# A minibinder across the helices and strand edge of an ABM domain

The surface covered by the binder belonged to an ABM domain-containing protein from Actinomycetes. It took in a helical face, where acidic side chains lay among small and nonpolar ones, an adjoining strand edge, and the loop after a nearby helix.

Target sequence: MSTSQQIRGTARITIHEGRLEEFRRLAARCVEIVRAEEPGTLEYAFYLDADGTHWLVHERYRDSAAGLEHMDNIGALMEELSQVCTMTGEVCGTPSPELRAALEAGGVTVYEPADSAW

Starting minibinder, 72 residues: MSEREREREKERRKRERRKKLLAWAKRLLEEAREALGGEDLSDSELIRAYAEITGNQNAVAHVAYGHLALQQ

Backbone model:
Amino acid sequence: MSTSQQIRGTARITIHEGRLEEFRRLAARCVEIVRAEEPGTLEYAFYLDADGTHWLVHERYRDSAAGLEHMDNIGALMEELSQVCTMTGEVCGTPSPELRAALEAGGVTVYEPADSAW
Amino acid sequence: MSEREREREKERRKRERRKKLLAWAKRLLEEAREALGGEDLSDSELIRAYAEITGNQNAVAHVAYGHLALQQ
């Protein structure tokens, strides 16, 4: 089933003091890349709290290959982002060995599917 | 711009981004080894320790992809 291959991720972002404008610029560049080059990224949505200090990104990939393509496409921008925010996250699904290795190496927790109404 | 030209440009952009990602992975490992005194730690152990210390887990996961996957 196609949904059984999907990889979901959540990134939780804390913006460094005074760096919100640069973060917004970098995030916009990420969105442009995803929109233009990543048909396998099914969801890439940014949400923010009232003062823009804490953000969430909800990500959904058709499969592990799409997730790896996203990491490849955005990796250079993640260097710049790491200078303006702290980002942690989790992944839900059953990643391929390659994707799992990258996630675990960075300390991103992988949650396996259990029960769902869908 | 022809479809063939668009595809070549897309591939060129991907190569340039991969090159930058790999360069960053090398710099991060050098920084981590210096900061953590890590002559005894593997590259993977350094990456994980650096992620935990800095709190930038998602960014470091991308670096790990660059180091572990793209260099193969």

The binder's helix 1 lay along the target's helical face, from Glu37 and Glu69 to Glu79. Helix 2 passed near target Ala105 and Gly106, while helix 3 and the loop before it met the strand around Met87 and the helix bearing Met71 and Met78.

All structures and outcomes here came from computation, and none was checked by experiment. In each round, a script made one edit to the binder and the result was compared with the current lead, the best design up to that point.

## The binder's first two helices

Round 1 tried I47N, which underperformed the starting design in silico. In helix 2, both isoleucine and asparagine only grazed target Ala105, but binder Ala51 lost its contact with target Gly106. A polar side chain may have supported this helix less well, although the direct contacts offered little explanation.

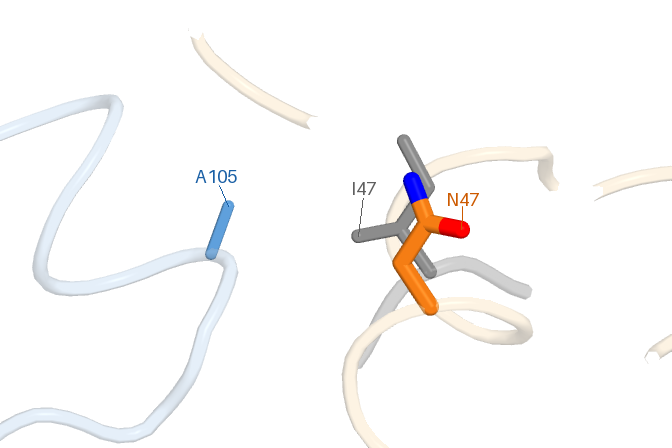
The I47N edit beside target Ala105, with the old side chain in gray, the new one in orange and the target in blue. Each close-up shows one of several predicted models, with close polar atoms joined by dashes; a bond that most other predictions lack is treated as absent in the text.

L21F, in round 2, was predicted to strengthen binding. Leucine in helix 1 had rested on target Gly75 alone, whereas phenylalanine spread across Asp72, Gly75 and Ala76. Glycine and alanine leave a helix surface open, which probably suited a broad, flat ring. Binder Arg17 also gained contact with target Ile33, though some nearby interactions lapsed, including the salt bridge from binder Arg13 to target Glu37. This design became the current lead.

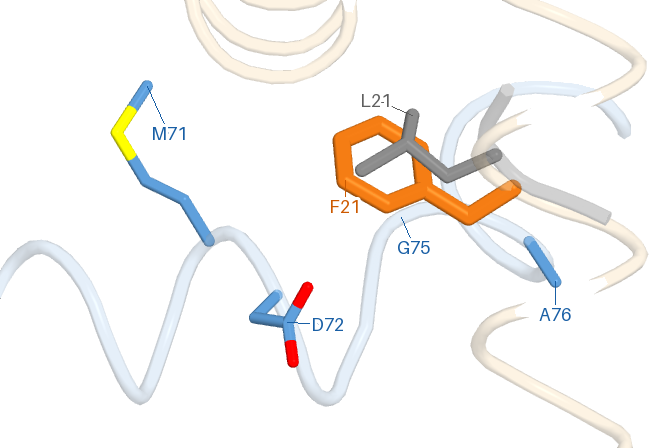
The L21F edit with target Met71, Asp72, Gly75 and Ala76.

In round 3, I47G was inferior by the score. Binder Ile47, which in the current lead sat against target Ala105, gave way to a glycine that hardly reached it. Glycine offers no side chain for packing and tends to destabilize helices. Together with round 1, this suggested a preference for nonpolar bulk here, and isoleucine stayed.

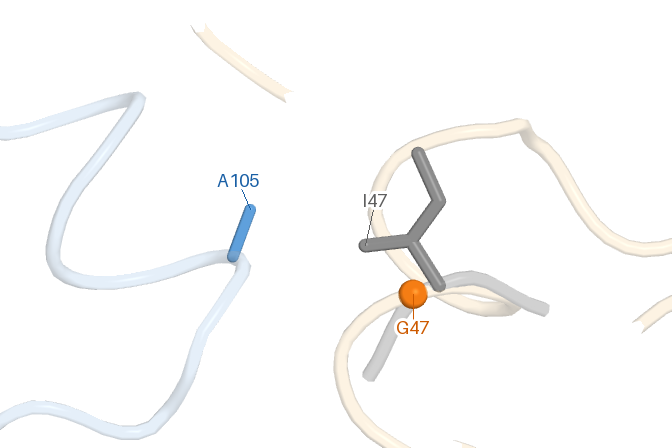
The I47G edit beside target Ala105.

Round 4 brought F21R, which was predicted to be harmful. Arginine still lay against target Asp72 and Gly75 and added a salt bridge to Asp72, but it no longer covered Ala76. Binder Arg17 also lost its hydrogen bond to the backbone of target Asn73. The new charge pair apparently did not make up for the ring, so Phe21 was kept.

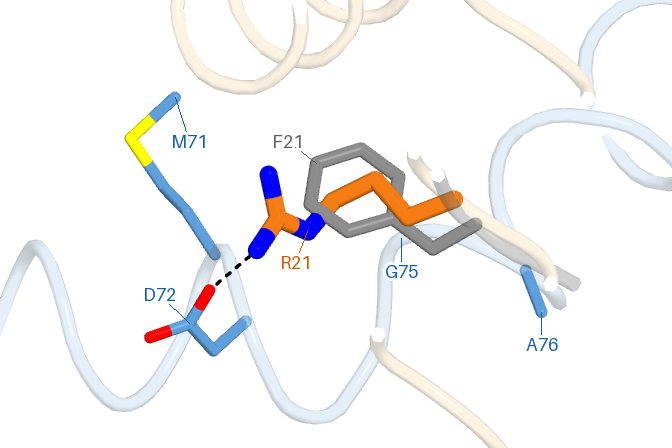
The F21R edit with target Met71, Asp72, Gly75 and Ala76.

R17K underperformed by a wide margin in silico in round 5. From helix 1, arginine had leaned on target Ile33, paired with Glu37 and hydrogen-bonded to the Asn73 backbone. Lysine preserved only the salt bridge. Positive charge alone thus seemed insufficient at a site where arginine's longer reach and flat guanidinium group could engage two target helices at once.

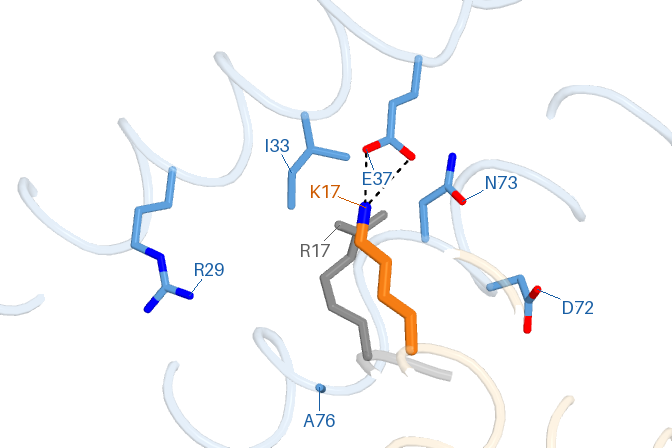
The R17K edit with nearby target residues, including Ile33, Glu37 and Asn73.

The edit in round 6, R18N, was predicted to weaken binding. Binder Arg18 had lain against target Asp72 and formed a salt bridge with it, while the shorter, neutral asparagine only brushed that residue. Losing both reach and charge beside an acidic group was the likely cost. The current lead still carried L21F alone.

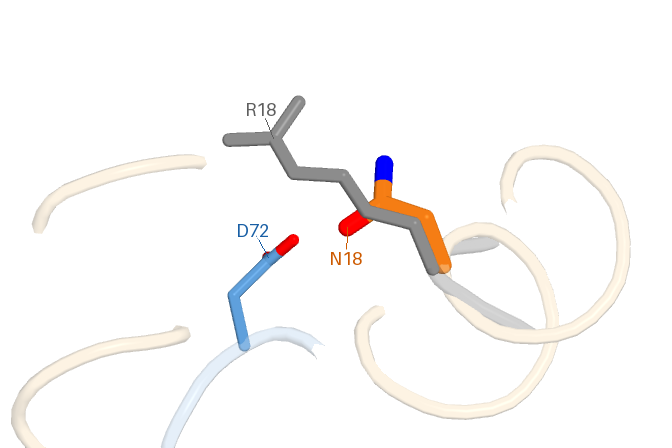
The R18N edit beside target Asp72.

## Helix 3, from the strand edge outward

Round 7 introduced N58F, and the design strongly outperformed the current lead in silico. Near the start of helix 3, asparagine had touched target Met87 and Thr88 and hydrogen-bonded to the Gly89 backbone. Phenylalanine gave up that bond but packed among Ala11, Met87, Thr88, Gly89 and Val108, and the main-chain hydrogen bond to Met87 survived. The ring appeared to fill a largely nonpolar recess that asparagine had left partly empty. The edit was carried forward.

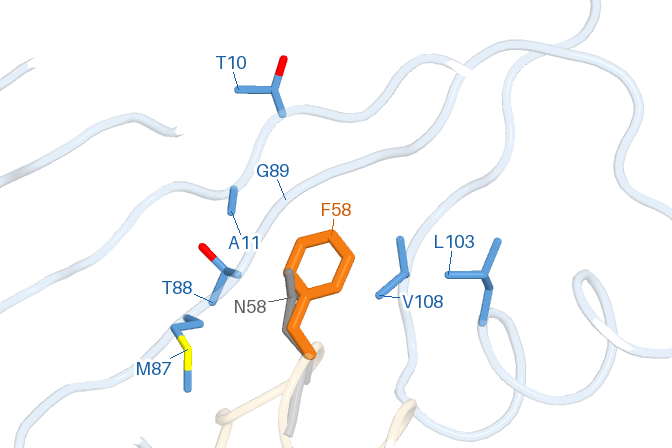
The N58F edit with surrounding target residues, including Ala11, Met87, Thr88, Gly89 and Val108.

G66A proved superior by the score in round 8 and joined the current lead. Neither residue at this position, farther along helix 3, made lasting contact with the target, and binder Tyr65 lost a contact with target Glu98. The interface therefore did not explain the gain. Alanine favors a helix more than glycine does and may have steadied the binder itself.

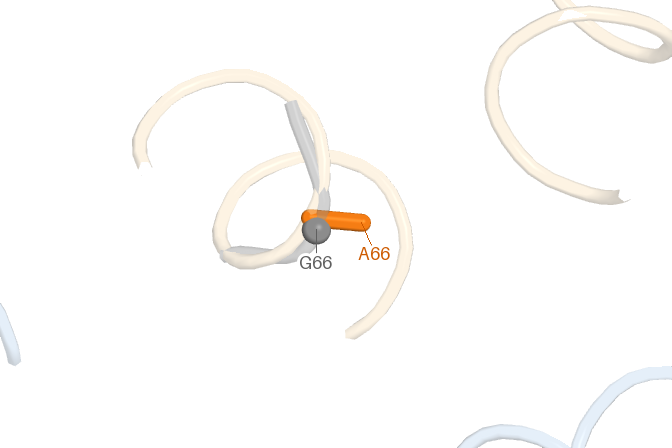
The G66A edit, with no target residue close enough to be drawn.

## The rim and the helix bearing Met78

In round 9, K10R was predicted to be harmless, though no more than that. Lysine, early in the binder's helix 1, had just skimmed target Ala36, and arginine found no consistent partner. Exchanging one positive side chain for another at the rim seemed to matter little, and Lys10 remained.

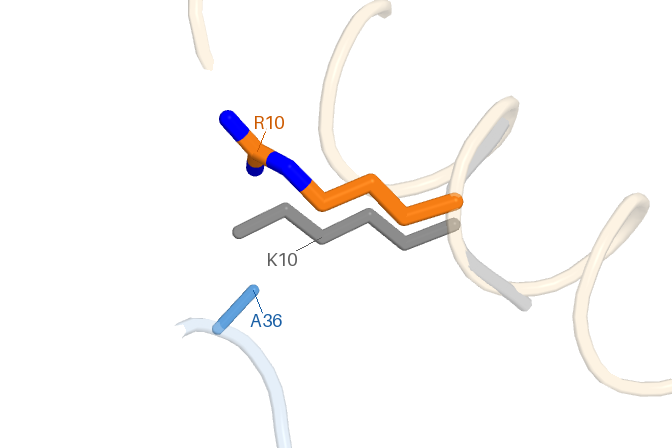
The K10R edit near target Ala36.

Round 10 tested A59S, which was predicted to be very harmful. Binder Ala59 in helix 3 had nestled against target Met78, whereas serine made only glancing contact with Met78 and Ser82. Binder Asn56 also lost its hydrogen bond to the target's Cys85 backbone, and binder His62 lost touch with target Ile74. A hydroxyl was probably a poor fit in this close, nonpolar spot and may have unsettled its neighbors.

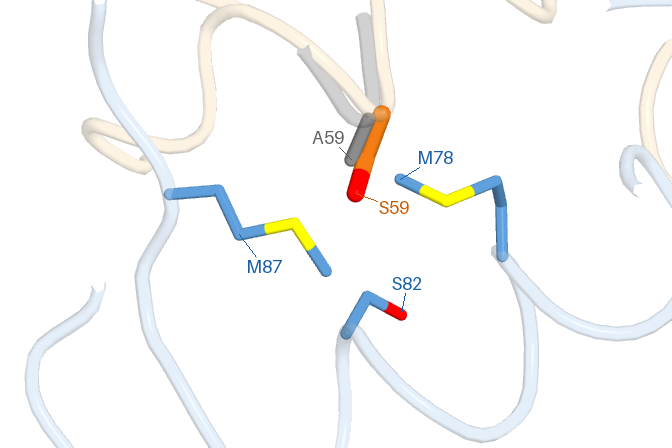
The A59S edit with target Met78, Ser82 and Met87.

H62W, in round 11, performed about as well as the current lead in silico. Histidine in helix 3 had contacted target Met71, Ile74 and Met78. Tryptophan kept these, reached His70 and hydrogen-bonded to the Met71 backbone, but binder Ala59 no longer rested on target Met78. The gains may have been offset by that loss, and His62 was retained.

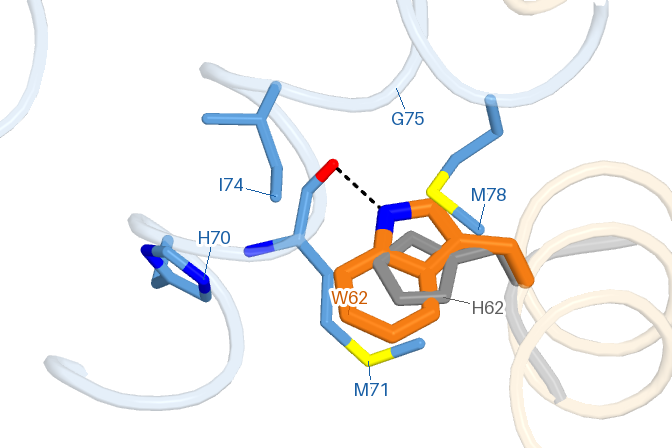
The H62W edit with target His70, Met71, Ile74, Gly75 and Met78.

## The strand edge and its flanks

Round 12 made the reversion F58N, which was far inferior by the score. Asparagine recovered its hydrogen bond to the target's Gly89 backbone but surrendered the ring's contacts with Ala11 and Val108. New contacts from binder Arg48 and Ala51 to the target's Ala105–Gly107 segment did not compensate. The result mirrored round 7, now with Ala66 present, and Phe58 stayed.

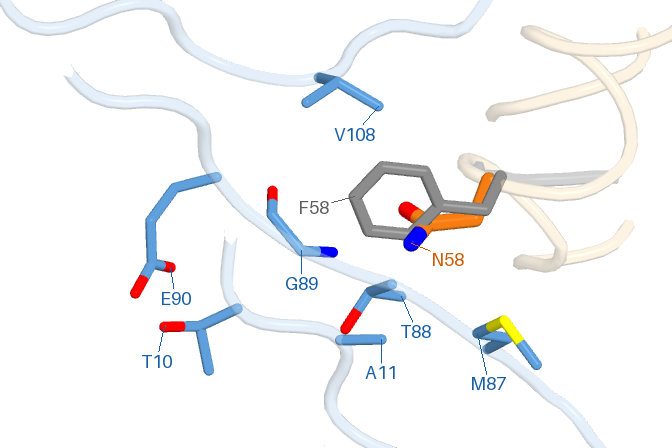
The F58N edit with surrounding target residues, including Ala11, Met87, Thr88, Gly89 and Val108.

In round 13, W24F was predicted to weaken binding greatly. Both rings, projecting from helix 1, lay against target Met78 and Glu79, so the direct partners did not account for the drop. Elsewhere, binder Ala59 and His62 lost contact with target Met78 and Ile74, respectively, and binder Lys14 lost its salt bridge to target Glu69. The larger indole may have helped seat both binder helices, and it was kept.

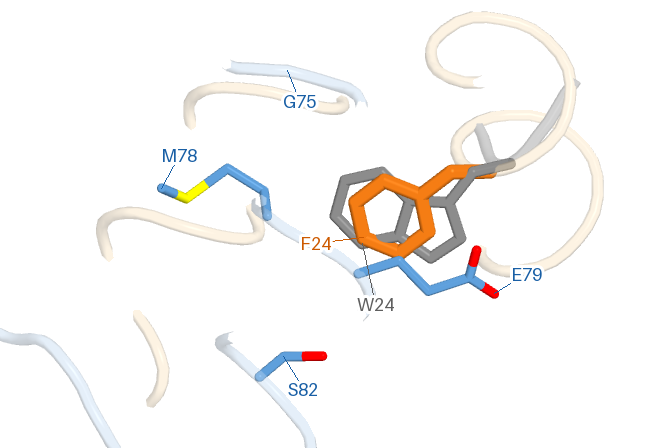
The W24F edit with target Gly75, Met78, Glu79 and Ser82.

N56V, the edit of round 14, badly underperformed in silico. In the loop before helix 3, asparagine had hydrogen-bonded to the backbone of target Cys85 and Met87 and touched Thr86. Valine contacted only Ser82. A strand edge exposes backbone groups that an amide can pair with and a hydrocarbon side chain cannot, which likely explained the loss. Asn56 remained.

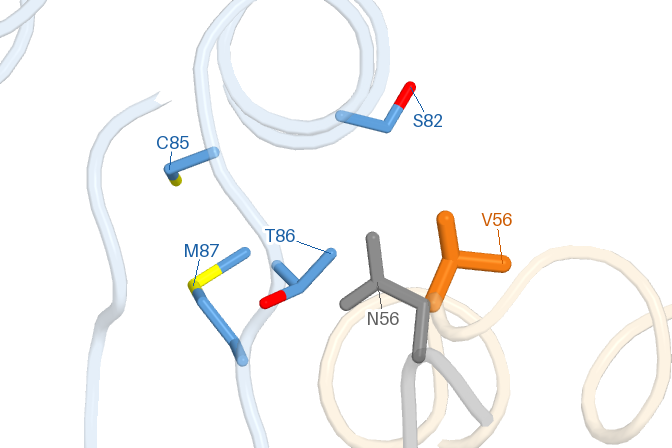
The N56V edit with target Ser82, Cys85, Thr86 and Met87.

Round 15 examined F58K, predicted to be markedly harmful. Lysine retained contact with target Ala11 and Met87, along with the main-chain hydrogen bond, and formed a salt bridge with the target's Glu59. It did not reproduce the ring's packing on Thr88, Gly89 and Val108. As with asparagine, a polar interaction seemed a poor substitute for filling the recess, and the current lead stood.

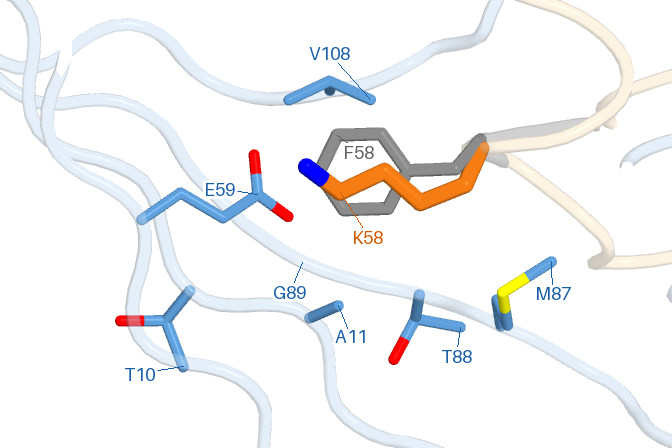
The F58K edit with surrounding target residues, including Ala11, Glu59, Met87 and Val108.

V60E was inferior by the score in round 16. Binder Val60 in helix 3 had sat against target Gly106, which glutamate scarcely reached. Binder Ile47 and Arg48 gained contacts with target Ala105, while binder His62 lost target Ile74. A carboxylate with no positive partner on the target probably suited this loop less than a compact nonpolar group, and the edit was dropped.

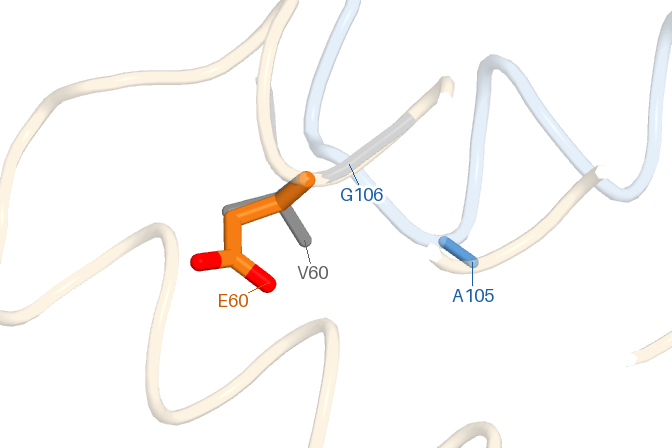
The V60E edit beside target Ala105 and Gly106.

## The complex and the target's preferences

The best design overall carried L21F, N58F and G66A. It far outperformed the starting design in silico, and its interface was predicted with confidence.

Final sequence: MSEREREREKERRKRERRKKFLAWAKRLLEEAREALGGEDLSDSELIRAYAEITGNQFAVAHVAYAHLALQQ

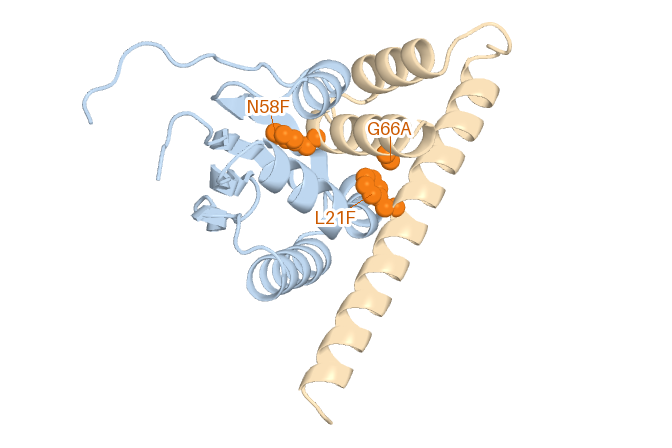
The whole final complex, with the target in pale blue, the binder in pale orange and the side chains that differ from the start as orange spheres.

The predictions favored aromatic rings at three binder positions: Phe58 in the recess by target Ala11, Met87 and Val108, Phe21 over target Gly75 and Ala76, and Trp24 against target Met78 and Glu79. They also favored nonpolar residues at the tight contacts, with binder Ala59, Val60 and Ile47 facing target Met78, Gly106 and Ala105, respectively. Alanine was preferred to glycine at binder position 66, while position 62 accepted histidine or tryptophan and position 10 lysine or arginine.

Among polar groups, the models favored binder Asn56 for the strand's backbone, Arg17 between target Glu37 and Asn73, and Arg18 opposite target Asp72. Binder Lys14, Arg27, Gln57 and Tyr65 also made modelled contacts but were never varied. The predictions argued against shrinking Trp24, replacing Arg17 with lysine, removing the amide of Asn56, placing polar groups at the nonpolar contacts, or trading a well-seated ring for a salt bridge.